A binder for this site on the DUF2511 domain-containing protein from Pseudomonas had to cover a chemically mixed surface. Acidic side chains lay near an arginine, while a neighbouring loop offered methionine and isoleucine, so charge, hydrogen bonding and nonpolar packing all had to be accommodated. All structures and outcomes here came from computer models of the interface, and none was measured.

Target sequence: MKRMTLSIVVLAMLASGVCGAERKSLKVSSKDYGDDWPFTVASVDLLCFGPSPKALARTSDGTVYALSGSARSHAKDHGWSDGEDITKPNPTMPSIKMDYSDIVQRAQALCGDA

Starting antibody Fv: VH: QVQLQESGPGLVAPSQSLSITCTVSGFSLTSFNVNWVRQPPGKGLEWLGMIYSNGNTYYNSALKSRLSISKDNSKSQVFLKMNSLHTDDTARYYCARSIAEVMDYWGQGTTLTVSS VL: DIVLTQSPASLSASVGETVTITCRASGNIYKRLAWYQQKQGKSPQLLVYYTSFLEDGVPSRFSGSGSGTQYSLKINSLQPEDFGSYYCQHGEDGLSTFGGGTKLEIK

Backbone model:
Amino acid sequence: MKRMTLSIVVLAMLASGVCGAERKSLKVSSKDYGDDWPFTVASVDLLCFGPSPKALARTSDGTVYALSGSARSHAKDHGWSDGEDITKPNPTMPSIKMDYSDIVQRAQALCGDA
Amino acid sequence: QVQLQESGPGLVAPSQSLSITCTVSGFSLTSFNVNWVRQPPGKGLEWLGMIYSNGNTYYNSALKSRLSISKDNSKSQVFLKMNSLHTDDTARYYCARSIAEVMDYWGQGTTLTVSS
Amino acid sequence: DIVLTQSPASLSASVGETVTITCRASGNIYKRLAWYQQKQGKSPQLLVYYTSFLEDGVPSRFSGSGSGTQYSLKINSLQPEDFGSYYCQHGEDGLSTFGGGTKLEIK
């Protein structure tokens, strides 16, 4: 009985861990952008993290990708993948990826919506 | 054939405003971004700002309060306005097309002299 | 803001020599670096983009390399038409910056 009670308390404590504030997100999709859609996936959730606003994209499998330069600089510390990994080749310059800087600006605006 | 050509006033007095026009041909302003870059005599290149194909603008943080970039897609023209001119604004002003911040075509540039 | 530091500021070399110009970034720029050549009295021209890709028409004696914060432009077998100024440039998130430039003079 004492062992079960301690185990339940430990599980409850771990399950009830510190809740952080939920970050605002914005879903964007290829339907909204047509041929200008830069990603290899059909949709992402845009997120923003911290001061020096870090633009992020989350795919349906939960993977978070760093989109902005500031996000990329901190990606290792946060376990973020590189946003270039889900970005299409540029149709005019196929050796580089499509431009998504406008999407970066939309994501960064989410940090201002707090 | 991609071309960009700048035109401006040449000589302007201090404290006045500058307006320079970039006229483009061989591509659509709805498909490519356009940058403004200046070069003072004998010195290096300084990026001023960019207008995206969708009309969003970005500026050099040091000059942002004095700059405005706009465009008219139907006339194939991009405009640079700079207020409160100083003699330090004397330079050759270029417009340049870009893809993902890579500037693949440049105009010939136009010289602005700021002098009393 | 990313700051690019080019070195050397100026350089003299003979035809046929190999020269290297460097560009150091104040933070990781993830190979988002271009090189431009400006001949006296002319507009800049793109040479290299995304560190190592040559623009069409650029001679193969030009090559770019680097990663992280350290980048370089190498010119093998220098020709008389190669003298002028060279600029590195980084762009990301709608913002761009240039290095201070390197003036290459032929002896």

The prefixes H: and L: mark the antibody's heavy and light chains, and residues without a prefix belong to the target. Numbering runs sequentially along each chain and follows no antibody scheme.

In the starting model, CDR-H1 and CDR-H2 met Asp99, Ser101, Asp102 and Gln105. CDR-H3, CDR-L2 and the framework residue L:Tyr49 covered the loop from Thr92 to Ile96, while CDR-L1 and CDR-L3 surrounded the helical Arg72. Each step was built on and compared with the reference, meaning the best design up to that point.

The first step, H:N54S in CDR-H2, greatly improved predicted binding. Serine kept the hydrogen bond that asparagine had made to Asp102. Around it, H:Tyr58 gained a hydrogen bond to Asp102, H:Asn56 packed against the same residue, and H:Tyr52 bonded to the backbone of Asp99. The shorter side chain may have let the loop settle closer to the acidic patch. This design became the reference.

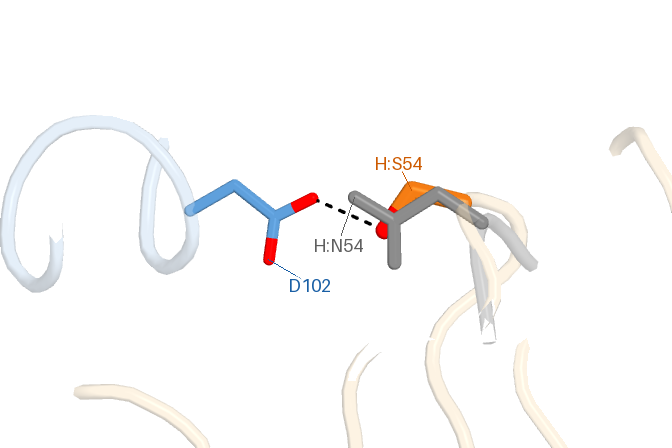
H:N54S is shown beside Asp102, with the old side chain in gray, the new one in orange and target residues in blue. The close-ups each come from a single predicted structure, whose polar contacts are dashed; a bond that most other predictions lack is treated as absent in the text.

H:N56Y, two positions along, was disfavored by the calculation. Asparagine had hydrogen-bonded to Asp102 and Gln105, whereas tyrosine only lay against them. H:Ser54 and H:Tyr58 also lost their bonds to Asp102, suggesting that the ring disturbed a polar network suited to a compact amide.

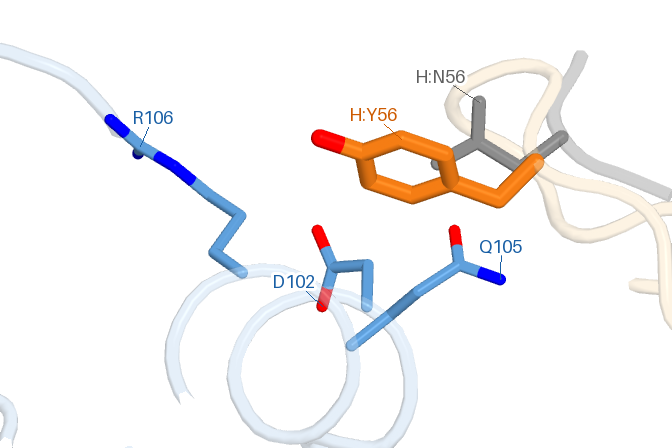
H:N56Y is shown with Asp102, Gln105 and Arg106.

The framework swap L:Y49K was predicted to be very harmful. Tyrosine had rested on Met93 and Ile96, and a flexible, charged lysine was probably a poor partner for those nonpolar side chains. The variant could not be placed reliably on the target, so its own contacts were unknown.

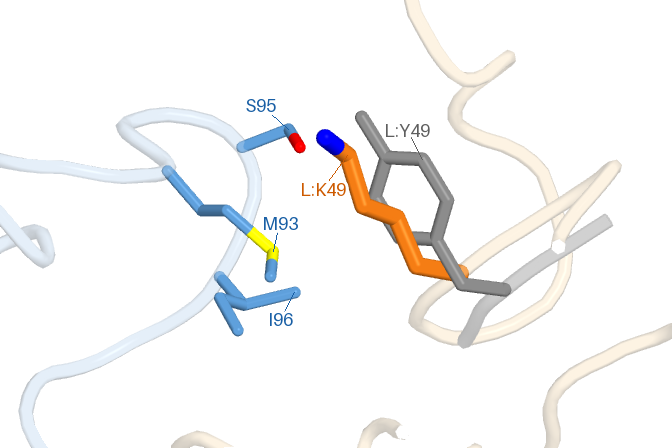
L:Y49K is shown near Met93, Ser95 and Ile96.

With H:I99L + L:Y50S, predicted binding fell sharply. In CDR-H3, isoleucine had touched Thr92 and Met93, but leucine kept only Thr92, and H:Val102 also left Met93. In CDR-L2, serine gave up tyrosine's hydrogen bond to Glu84 and only grazed the Ile96 that the ring had covered. Either swap could have loosened the hold on the nonpolar loop.

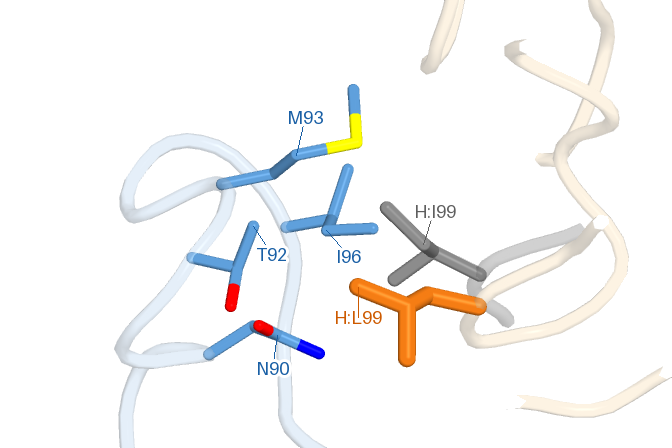
H:I99L is shown with Asn90, Thr92, Met93 and Ile96.

The calculation strongly disfavored H:I99L + L:Y49F. Both original residues had packed against Met93, so the step altered that contact from both chains. Although each swap was chemically conservative, the model gave no trustworthy arrangement, and the effects of the changed branching and the missing hydroxyl could not be separated.

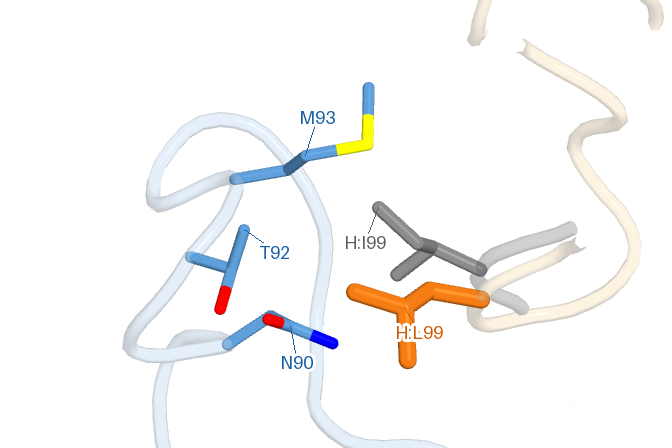
H:I99L is shown near Asn90, Thr92 and Met93.

H:I99L + L:Y30Q reduced predicted binding by a wide margin. Leucine again reached Thr92 without Met93. In CDR-L1, tyrosine had lain across Arg72 and Ser73 and bonded to the Arg72 backbone; glutamine packed and bonded with Arg72 but missed Ser73. Leucine was a recurring suspect, though it was never tested alone.

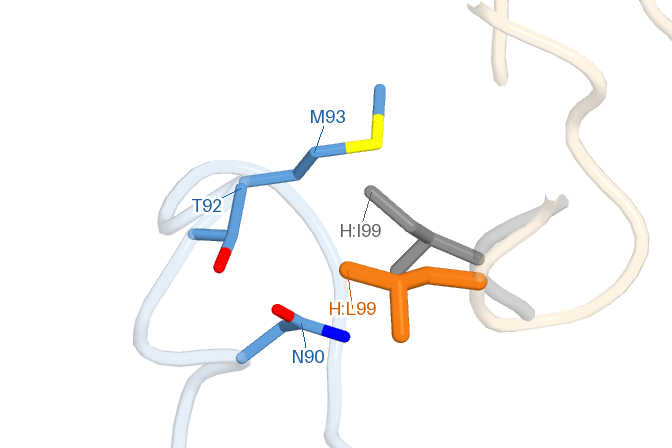
H:I99L is shown alongside Asn90, Thr92 and Met93.

In CDR-L2, L:Y50F + L:F53L was predicted to do considerable harm. L:Phe50 still packed on Ile96 and L:Leu53 on Ser95, but without a hydroxyl, position 50 could no longer bond to Glu84. That loss was a plausible cause, although the smaller surface at position 53 may have contributed.

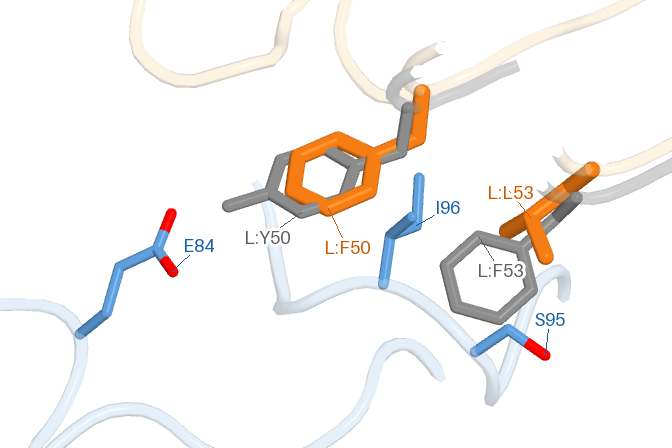
L:Y50F + L:F53L is shown with Glu84, Ser95 and Ile96.

H:Y58H + H:A100Y was heavily disfavored. H:Tyr58 had donated a hydrogen bond to Asp102, while H:Ala100 in CDR-H3 had only brushed Ile96, Lys97 and Asp99. The variant's placement was too uncertain to explain the result, though a large ring might not have fitted where a methyl group had been.

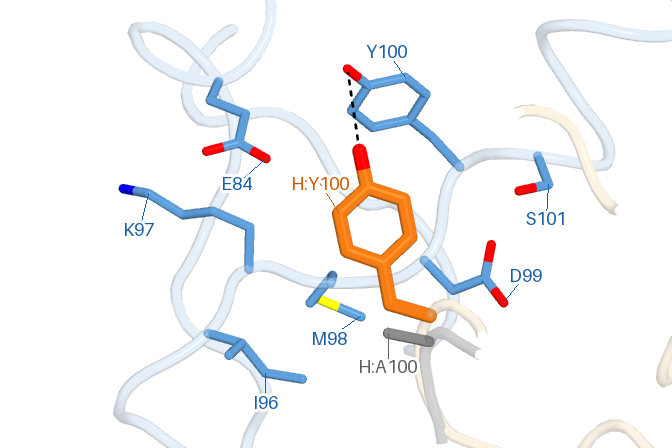
H:A100Y is shown with Glu84 and the stretch from Ile96 to Ser101.

Predicted binding was essentially unchanged by H:F32Y + H:Y52R. Either ring at position 32 in CDR-H1 packed on Thr92. Arginine at 52 replaced tyrosine's packing and backbone bond at Asp99 with salt bridges to Asp99 and Asp102. The charges were complementary, but the cost of stripping water from them may have offset the gain. The reference stayed as it was.

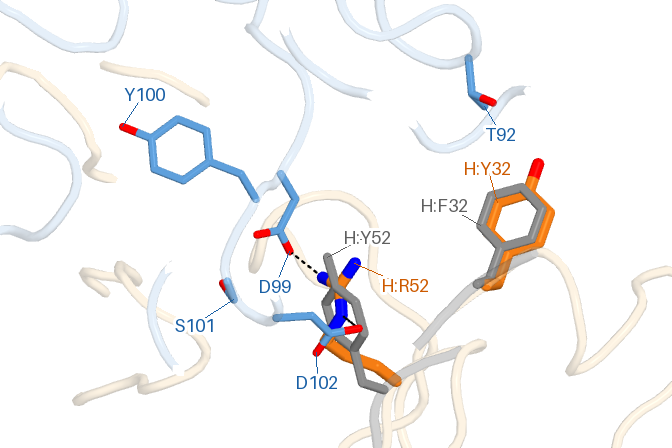
H:F32Y + H:Y52R is shown with Thr92, Asp99 and Asp102.

L:Y30T + L:Y49T brought a large reduction in predicted binding. L:Thr30 scarcely reached Arg72, and L:Thr49 traded packing on Met93 and Ile96 for a hydrogen bond to Ser95. L:Tyr50 also lost Ile96. CDR-H3 picked up contacts with Ile96 and Asp99, but these apparently could not make up for removing both rings.

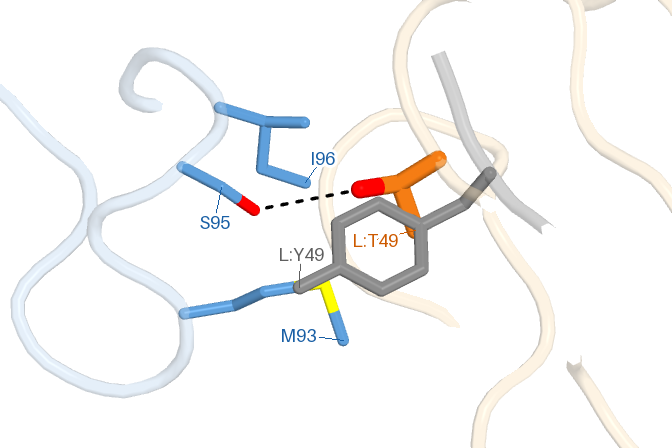
L:Y49T is shown with Met93, Ser95 and Ile96.

The calculation favored H:Y58F + H:I99V. Phenylalanine gave up the hydrogen bond to Asp102 and instead lay against the helix at Ser101 and Gln105. Valine, branched at the beta carbon like isoleucine, kept both Thr92 and Met93. The H:Thr57 backbone also bonded to Gln105, and H:Asp104 packed on Met93. Neither swap could be credited alone, and both entered the new reference.

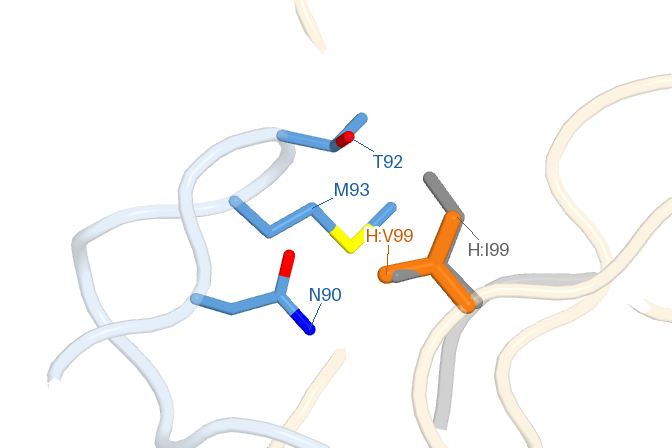
H:I99V is shown with Asn90, Thr92 and Met93.

H:V99Y + L:Y30V was predicted to be severely harmful. H:Tyr99 left Thr92 and Met93 for Asn90, Met98 and Asp99, bonding to the backbone of the last. L:Val30 made no lasting contact where tyrosine had covered Arg72, and the H:Thr57 bond to Gln105 disappeared. The new contacts seemed a poor exchange for the old.

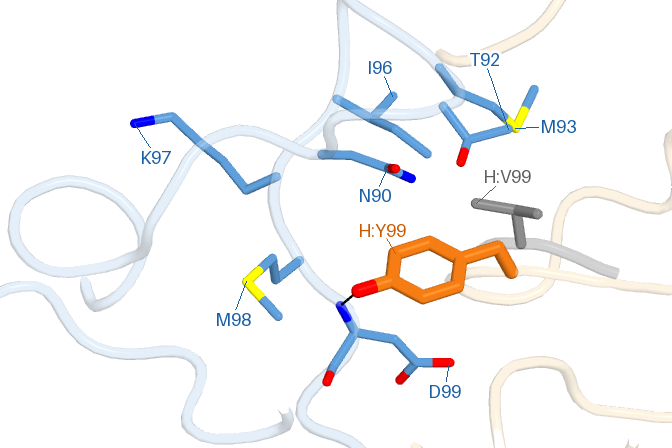
H:V99Y is shown with Asn90, Thr92, Met93, Met98 and Asp99.

L:Y30F + L:E92D proved helpful in the prediction. Phenylalanine covered Ser73 as well as Arg72, where the reference's tyrosine had touched only Arg72. In CDR-L3, the shorter aspartate kept the salt bridge to Arg72 but no longer packed on Gly69. L:Arg32 gained packing on Arg72 and L:Phe53 on Ile96, although the H:Thr57 bond was lost. The pair may have fitted more snugly around the arginine, and both swaps were carried into the reference.

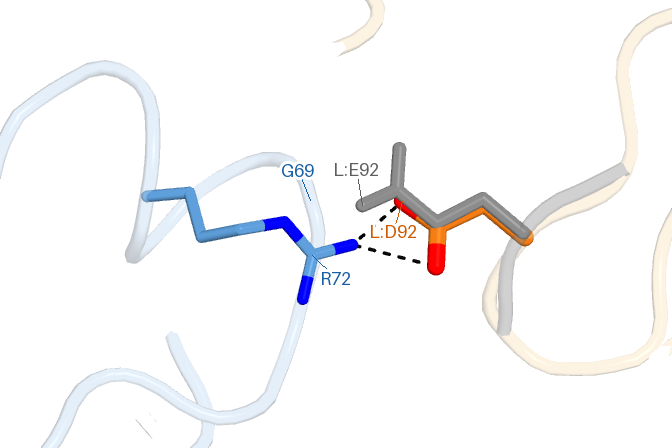
L:E92D is shown with Gly69 and Arg72.

Predicted binding was reduced by L:G94Y in CDR-L3. Glycine had bonded to Ser101 through its backbone; tyrosine packed there instead and formed a hydrogen bond to Gln108. Meanwhile H:Phe58 lost Ser101, L:Asp93 lost Val104, and H:Tyr52 lost its bond to Asp99. The added bulk probably displaced its neighbours.

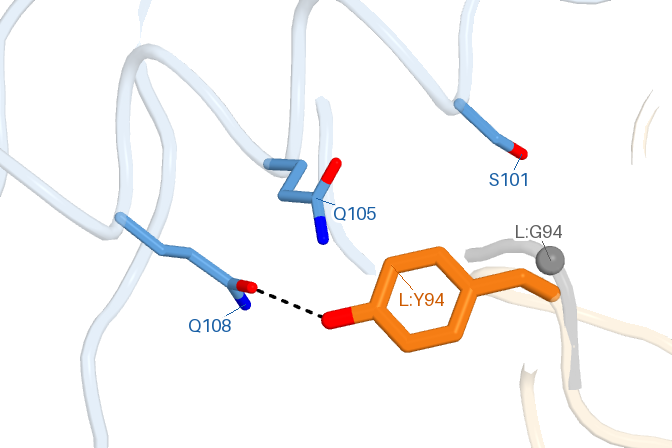
L:G94Y is shown with Ser101, Gln105 and Gln108.

H:F58Y + H:A100F was disfavored. The restored tyrosine bonded to Asp102, as did H:Ser54 and H:Asn56, but the packing of position 58 on Ser101 and Gln105 was gone. H:Phe100 pressed on Asp99, which alanine had only skimmed, and L:Phe53 lost Ile96. Extra hydrogen bonds did not ensure a better prediction, perhaps because a nonpolar ring now crowded a carboxylate.

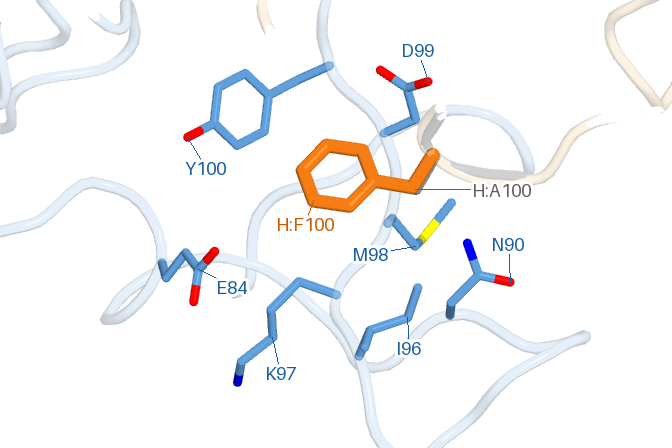
H:A100F is shown with Glu84, Asn90 and the stretch from Ile96 to Tyr100.

L:F53Y + L:E55A in CDR-L2 was predicted to be harmless but brought no clear gain. Tyrosine covered Ser95 and Ile96 just as phenylalanine had, and alanine lost only glutamate's marginal contact with Met93. The reference was retained.

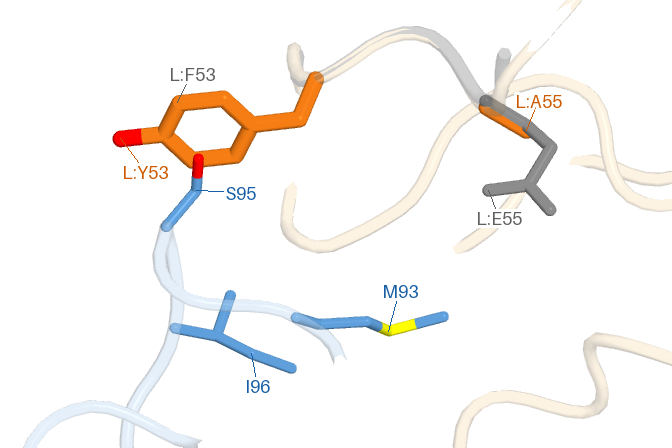
L:F53Y + L:E55A is shown with Met93, Ser95 and Ile96.

The best design overall carried H:N54S + H:Y58F + H:I99V + L:Y30F + L:E92D. Its interface was modelled with confidence, and its predicted binding was far better than that of the starting antibody.

Final antibody Fv: VH: QVQLQESGPGLVAPSQSLSITCTVSGFSLTSFNVNWVRQPPGKGLEWLGMIYSSGNTFYNSALKSRLSISKDNSKSQVFLKMNSLHTDDTARYYCARSVAEVMDYWGQGTTLTVSS VL: DIVLTQSPASLSASVGETVTITCRASGNIFKRLAWYQQKQGKSPQLLVYYTSFLEDGVPSRFSGSGSGTQYSLKINSLQPEDFGSYYCQHGDDGLSTFGGGTKLEIK

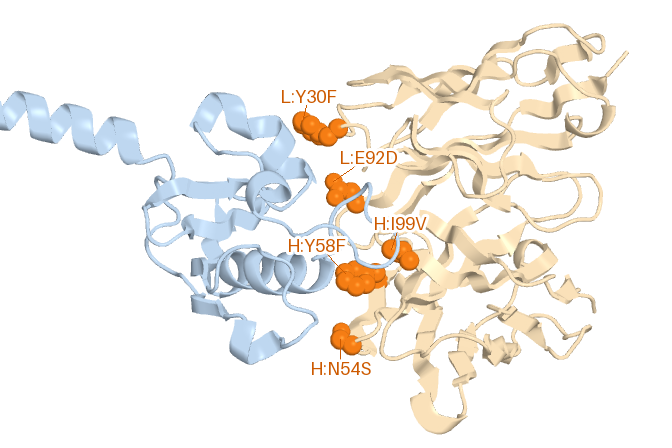
The whole final complex is shown with the target in pale blue, the antibody in pale orange and the changed side chains as orange spheres.

On the loop from Thr92 to Ile96, the predictions favored a compact beta-branched residue at H:99, tyrosines at L:49 and L:50, and an aromatic ring at L:53, with L:Tyr50 also bonding to Glu84. Around Arg72 they favored a ring at L:30 and a carboxylate at L:92, with phenylalanine plus aspartate the best pairing tried. Along Asp99 to Gln105, they favored the small polar H:Ser54 and H:Asn56, H:Phe58 in combination with H:Val99, and glycine at L:94. H:Asn33, H:Tyr52 and H:Glu101 supplied further hydrogen bonds there, although H:Ser54 itself had no clear contact in the final model.

The calculations argued against bulky rings at H:56 and L:94 and against lysine at L:49. On the weaker evidence of paired swaps, they also argued against leucine or tyrosine at H:99, rings at H:100, and loss of the tyrosine at L:50 or the ring at L:30. Overall, the predictions favored small adjustments that preserved existing packing over new contacts gained at its expense.